Client: The target is a MaoC-like domain-containing protein from Hyphomicrobiales.

Target sequence: MHESDIAAFVALSGDDYEAHTDAEVMASSSFGGIIAHGALLVGYMSAAGTKAIRLARERGNDCTPVALGYDRLRFVAPVFPGDELKVTYEVKSVDMERRRSLADVVITNQSGTTVAVAEHVMKWLPK

Starting minibinder: NDEELAELTETVEDTRAELRALLREVKKLKNVEVQYKPKVELNVNSGSYVLIDTIIIKDKNGKIIKIIVVIIYVQ

Folding the sequences together gives this model.
Amino acid sequence: MHESDIAAFVALSGDDYEAHTDAEVMASSSFGGIIAHGALLVGYMSAAGTKAIRLARERGNDCTPVALGYDRLRFVAPVFPGDELKVTYEVKSVDMERRRSLADVVITNQSGTTVAVAEHVMKWLPK
Amino acid sequence: NDEELAELTETVEDTRAELRALLREVKKLKNVEVQYKPKVELNVNSGSYVLIDTIIIKDKNGKIIKIIVVIIYVQ
């Protein structure tokens, strides 16, 4: 996680709350520094999902994927500038009648600490 | 059980071309059900990732007869 990613998300989203922008205020907080937006982390979950889509296409799936949403999305630890994040996107079930897949999504930092969790629901439309 | 599943499991670290060749051979199998359980591990800072495709082959009764774990490292 680069500090510039946080600044880019502030500029993109307009979410300039002081937890993400004011290092002096946050230095005296219980966090000890600025933290990344929880919503920014969902963007990384989406990037991992794209890799899973490409793998499905290599297996011959010609369907059009549509992300329906994230269920039970939780931000469970702060993310600081300099943190090294890993997104694990793991498909757990596929409902062929409803044309949906369900994946567990977990983000961990360099210490193995979980920082975010969700379930990702994908719909697969026929071409 | 875990020991039976381990004996049925083959792990392959491979390229995408070798994955495609493997998938062509799997599609030739008759009277089997094939299940795919894909997993992605994405490093946010570098953009590198690992694709882990677990291919589970079952007979017509639903018994697992083979598991192939394909691991692809992408820069």

Consultant: Structures and binding effects here are all judged from predicted complexes, not measured.

Client: What do V12K and L42F do to the binder?

Consultant: They are predicted to boost binding, making this the best design so far. Position 12 has no lasting target contact either way. On the binder's second strand, L42 rests against target A47 and A48, and the larger F42 also reaches K51 and V87. Fuller packing may help, though the mutations come as a pair.

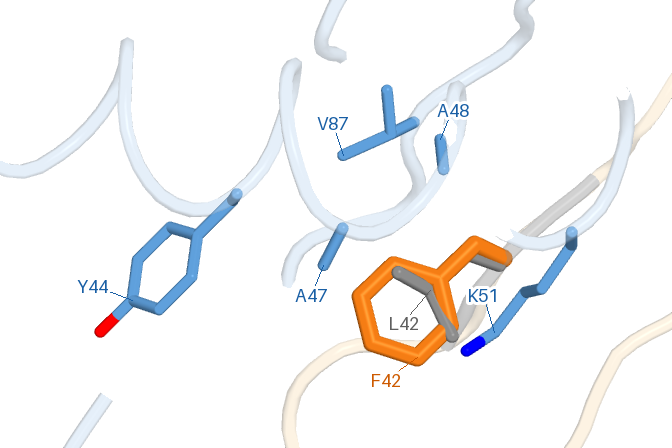
L42F beside target A47, A48, K51 and V87, with the old side chain gray, the new one orange and target residues blue. The close-ups each come from a single predicted structure, whose polar contacts are dashed; only those that persist from model to model count as bonds in the text.

Client: What about V44W with D53L?

Consultant: Predicted affinity falls sharply. In the binder's loop, V44 nestles against target Y44 and L85. Tryptophan hydrogen-bonds to Y44 but loses side-chain contact with L85, and binder F42 lets go of target A47 and V87, which suggests crowding. D53L also removes a salt bridge to target R59.

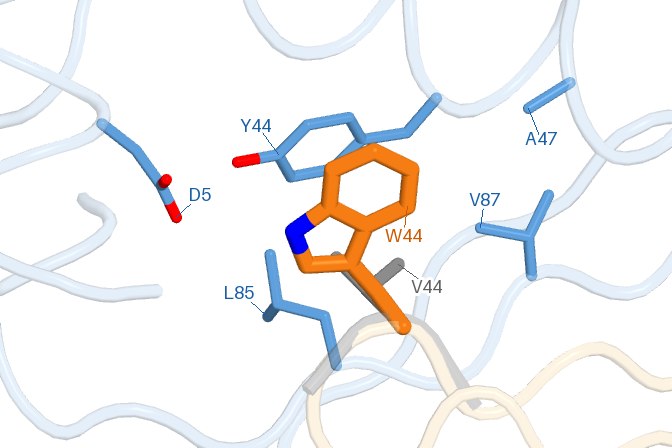
V44W among target Y44, A47, L85 and V87.

Client: And F42L with S46T?

Consultant: Predicted binding is essentially unchanged, so the best design so far stays. Leucine keeps target A47 and A48 but gives up K51 and V87, while loop position 46 makes no steady contact. The ring's extra reach therefore seems dispensable here.

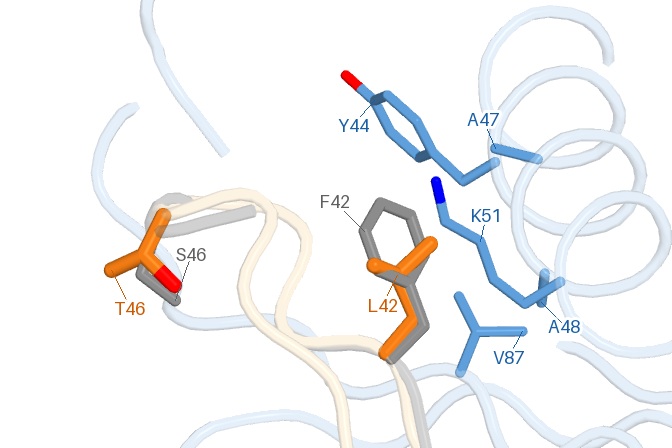
F42L and S46T, with target A47, A48, K51 and V87.

Client: How do R16H and V44H fare?

Consultant: This candidate comes out far behind in the prediction. On the binder's helix, H16 replaces a salt bridge to target E58 with a hydrogen bond. H44, like tryptophan, loses the packing against target L85. The binder also shifts, and its R20 loses a salt bridge to E58.

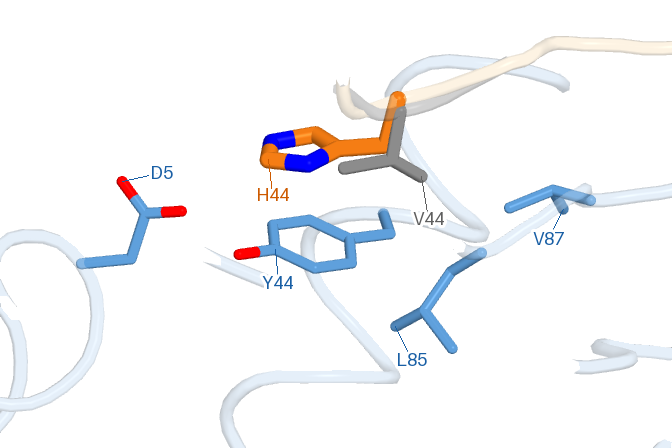
V44H near target Y44, L85 and V87.

Client: Suppose the binder takes R20E and N43L.

Consultant: Predicted binding is much weaker. R20E turns a salt bridge with target E58 into a pairing of like charges that hardly meet, a plausible cost. L43 gains contact with target K86, but binder L23 leaves target R59, and binder N45 loses its hydrogen bond to the target's L85 backbone.

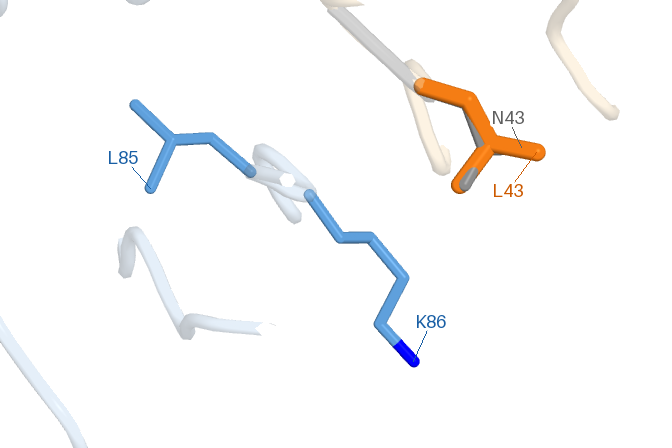
N43L beside target L85 and K86.

Client: What happens with L19I, L23Q, E41F and F42A?

Consultant: Together they are predicted to diminish binding greatly. Alanine keeps the backbone hydrogen bond to target V87 but loses all of F42's packing, probably leaving a hollow. Q23 still meets target R59, I19 settles against target L55, E58 and R59, and F41 against target T88. Even so, the binder shifts and loses contacts elsewhere.

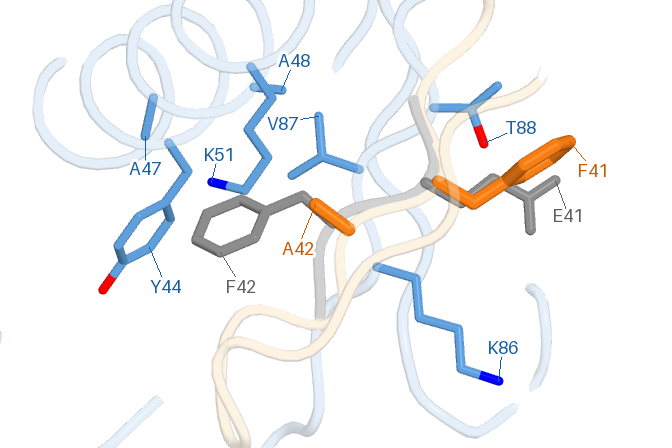
F42A and E41F, with target A47, A48, K51, V87 and T88.

Client: What of K27R with F42N?

Consultant: It falls far behind in the prediction, which yields no reliable placement of the binder, so new contacts cannot be read. K27R preserves the charge of a helix residue that hydrogen-bonds to the target's R59 backbone. F42N puts a small polar group where a hydrophobic ring sat, making it the likelier cause.

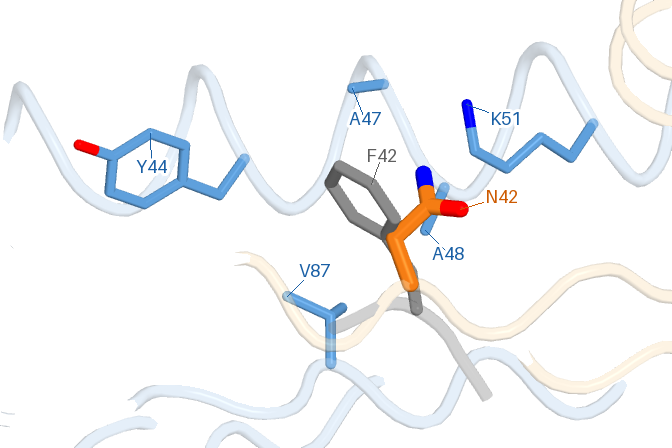
F42N, laid onto the earlier design's pose, with target A47, A48, K51 and V87.

Client: How about K27R, N31G, P38I and D53L?

Consultant: Predicted affinity rises, and this becomes the best design so far. Binder P38 packs only against target V91, whereas I38 adds A52, L55 and A56 while keeping the backbone hydrogen bond to V91. Filling that hydrophobic patch is a likely benefit, though not an isolated one. R27 keeps lysine's hydrogen bond, G31 has no steady contact, and L53 gives up the salt bridge to target R59. So neither K27R nor D53L necessarily spoils a design.

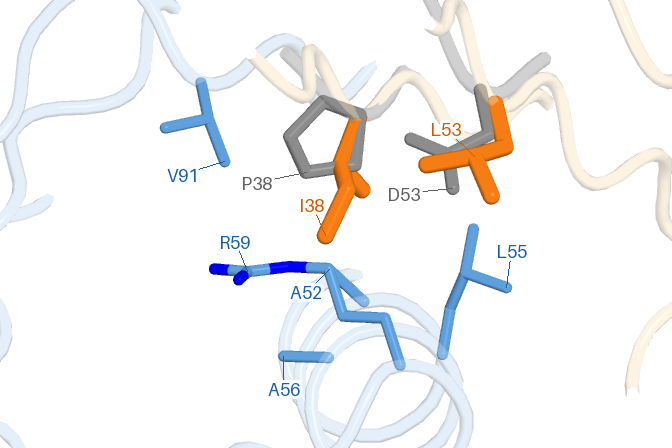
P38I and D53L, with target A52, L55, A56, R59 and V91.

Client: From there, what do I38L and V40S do?

Consultant: They are predicted to diminish binding severely. Both strand positions keep their backbone hydrogen bonds, but L38 loses target A52, L55 and A56, and the small, polar S40 loses target K51 and A52. Strand pairing apparently needs support from side chains that reach the target's helix.

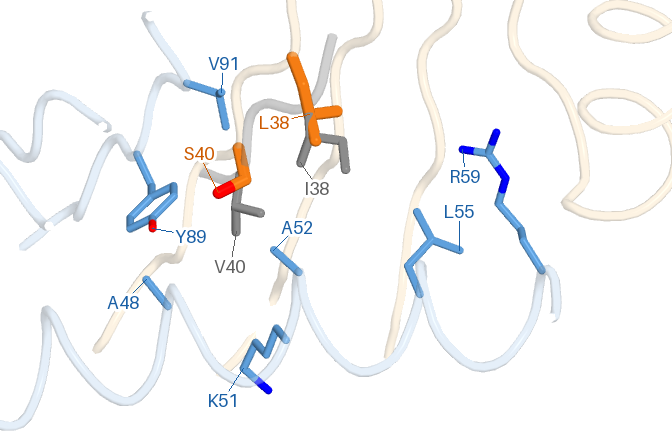
I38L and V40S, with target K51, A52, L55, Y89 and V91.

Client: And A21R, S46T, G47R and L51E?

Consultant: The prediction comes out about level, so they are not kept. Binder positions 21 and 46 have no steady contacts. On the third strand, R47 gains a salt bridge to target D5, while E51 loses leucine's packing against target K51. Gains and losses may cancel.

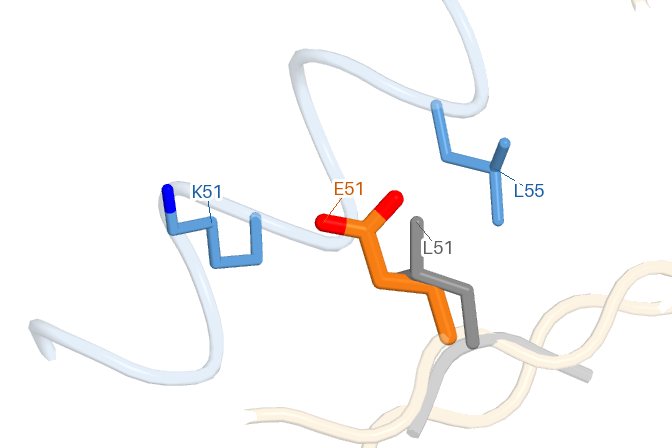
L51E near target K51 and L55.

Client: What comes of R27F, E41Y, F42Q and N45D?

Consultant: Predicted binding is weaker. F27 loses the hydrogen bond to the target's R59 backbone. D45 loses the one to target D83 and brings a negative charge near target D5. Y41 leans on target T88, and Q42 keeps much of the packing and adds hydrogen bonds to target Y44, A48 and K51, yet these gains do not rescue the set.

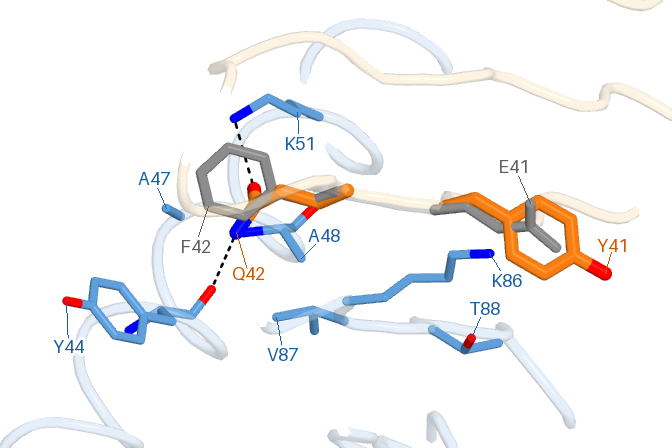
F42Q and E41Y, with target Y44, A48, K51 and T88.

Client: What about L23F, F42W, V44Q and N45G?

Consultant: That candidate comes out behind in the prediction. Binder F23 adds target E58, W42 trades target A48 for Y44, and Q44 keeps valine's contacts while hydrogen-bonding to Y44. The clearest loss is at binder position 45, where glycine gives up asparagine's hydrogen bonds to the backbone of target M1, D83 and L85. That may loosen the loop.

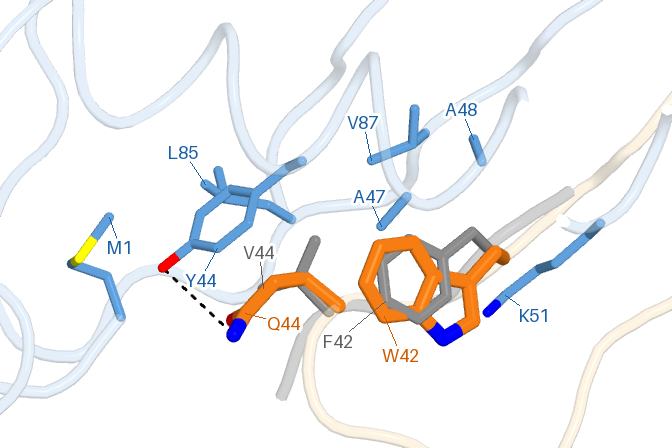
F42W and V44Q, with target Y44, A47, K51, L85 and V87.

Client: How does the binder do with R16K, L19K, R27E and K39Q?

Consultant: Its predicted affinity falls. K19 gains a salt bridge to target E58, K16 loses an already marginal contact with it, and Q39 still lies against target T88 and E90. E27 loses the hydrogen bond to the target's R59 backbone, perhaps because a carboxylate cannot donate one as arginine does.

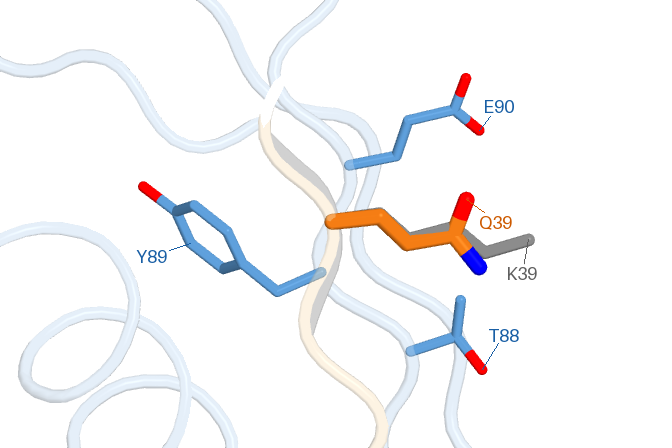
K39Q beside target T88, Y89 and E90.

Client: And L23D with V44S?

Consultant: The pair is predicted to diminish binding. D23 still touches target R59 but forms no salt bridge, despite the opposite charge. S44 keeps target Y44 and the backbone hydrogen bond to L85, but no longer packs against L85. Both mutations remove hydrophobic surface, which could explain the decline.

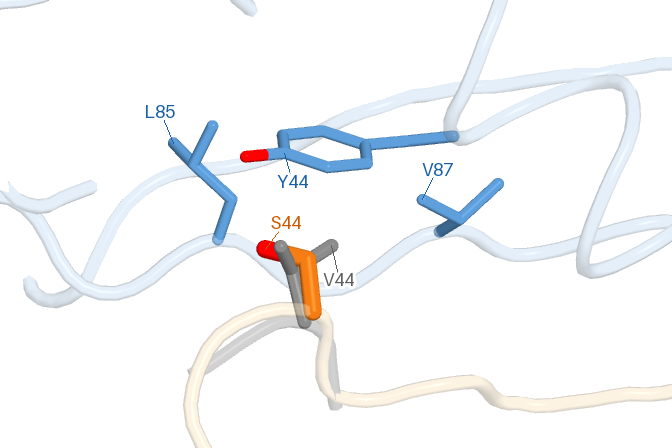
V44S near target Y44, L85 and V87.

Client: What do E41Y, N43G, V44I and L53F give?

Consultant: Weaker predicted binding. Binder Y41 gains target T88, I44 adds target V87, and F53 covers target L55 and R59, while binder L23 and L51 lose target R59 and K51, respectively. The contacts don't settle the cause, though glycine at 43 may make the binder's strand less stable.

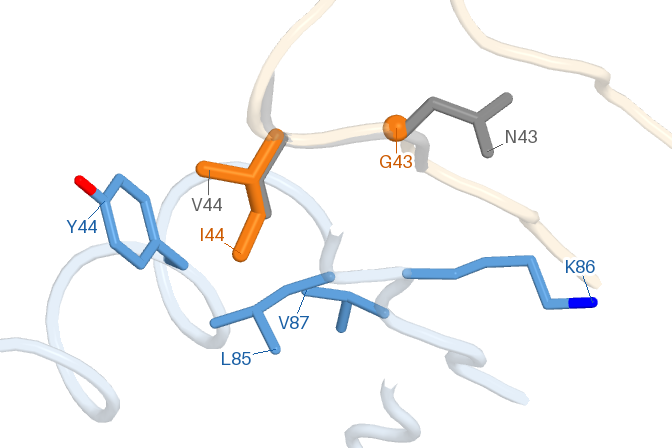
V44I and N43G, with target Y44, L85, K86 and V87.

Client: What about Y36M, E41D, F42L and Y49K?

Consultant: Predicted affinity drops steeply. Binder M36 still contacts target R59, D41 hydrogen-bonds to target T88, and L42 makes the same contacts that proved adequate before. Y49K, however, replaces an aromatic ring lying against target K51 with another positive charge, so repulsion is a reasonable suspect.

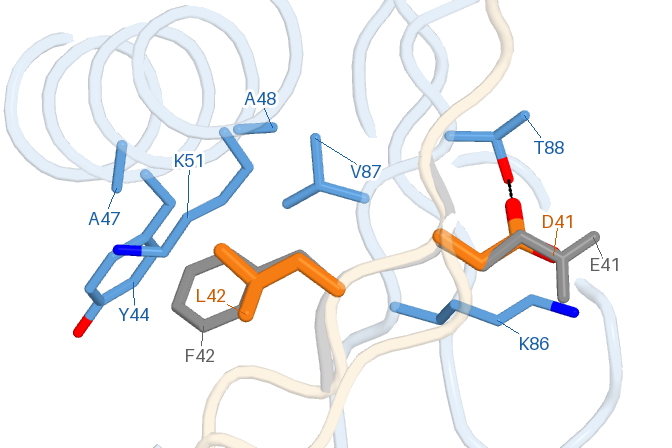
F42L and E41D, with target A47, A48, K51, K86 and T88.

Client: How do D14L and R16L turn out?

Consultant: They come out ahead in the prediction, giving a new best design so far. Position 14 has no steady target contact. R16 only grazes target E58 by this stage, whereas L16 packs against it. Binder N45 also gains a hydrogen bond with target H2, and binder L53 settles onto target L55. Closer packing may be the reason, but an indirect effect of D14L is possible.

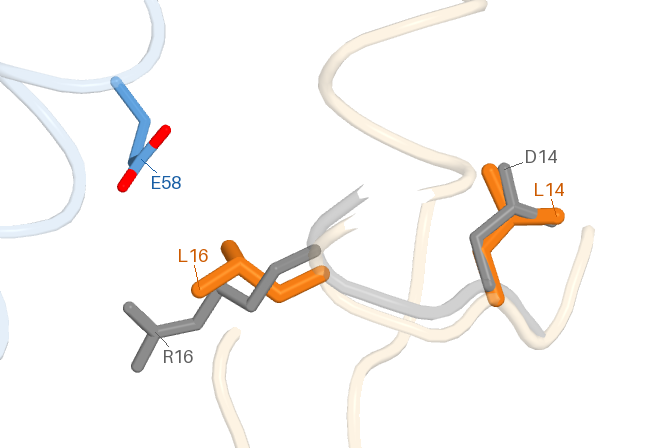
R16L and D14L, with target E58.

Client: And Y36K with L51D?

Consultant: Predicted binding is weaker, so neither is kept. K36 stays against target R59 and adds a hydrogen bond, but sets a positive charge beside it. D51 touches target L55, a hydrophobic partner poorly suited to an acid. Binder N45 and L53 both lose their newly gained contacts.

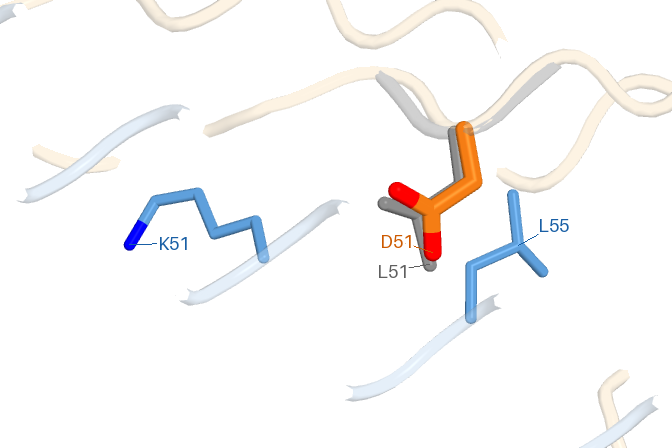
L51D near target K51 and L55.

Client: Which design is best overall?

Consultant: The one carrying V12K, D14L, R16L, K27R, N31G, P38I, L42F and D53L. Its predicted binding is far stronger than the starting design's, and its interface is modelled with confidence.

Final sequence: NDEELAELTETKELTLAELRALLREVRKLKGVEVQYKIKVEFNVNSGSYVLILTIIIKDKNGKIIKIIVVIIYVQ

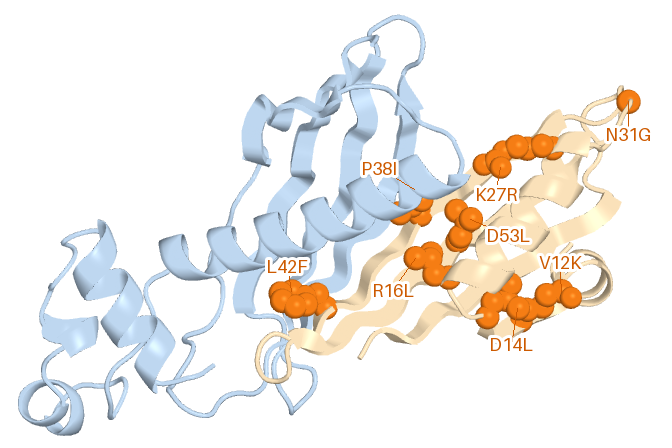
The whole final complex, with the target pale blue, the binder pale orange and side chains that differ from the start as orange spheres.

Client: What does this target want from a binder?

Consultant: The predictions favor a strand and loop whose backbone at binder positions 38, 40, 42 and 44 pairs with target V91, Y89, V87 and L85. The side chains there do best when hydrophobic: isoleucine at 38, valine at 40 and phenylalanine or leucine at 42 against the target's helix, and a compact valine at 44 against target Y44 and L85.

Around that core, they favor binder N45 for hydrogen bonds to the target backbone and Y49 against target K51. Binder L16 and R20 meet target E58, while binder L23, Y36 and L53 surround target R59, with a hydrogen-bond donor preferred at 27.

Since the mutations come in groups, the cautions are inferences. The predictions disfavor small or polar residues at binder positions 40 and 42, large rings or serine at 44, and like charges facing target D5, K51, E58 or R59. Extra hydrogen bonds or salt bridges alone do not reliably raise predicted affinity.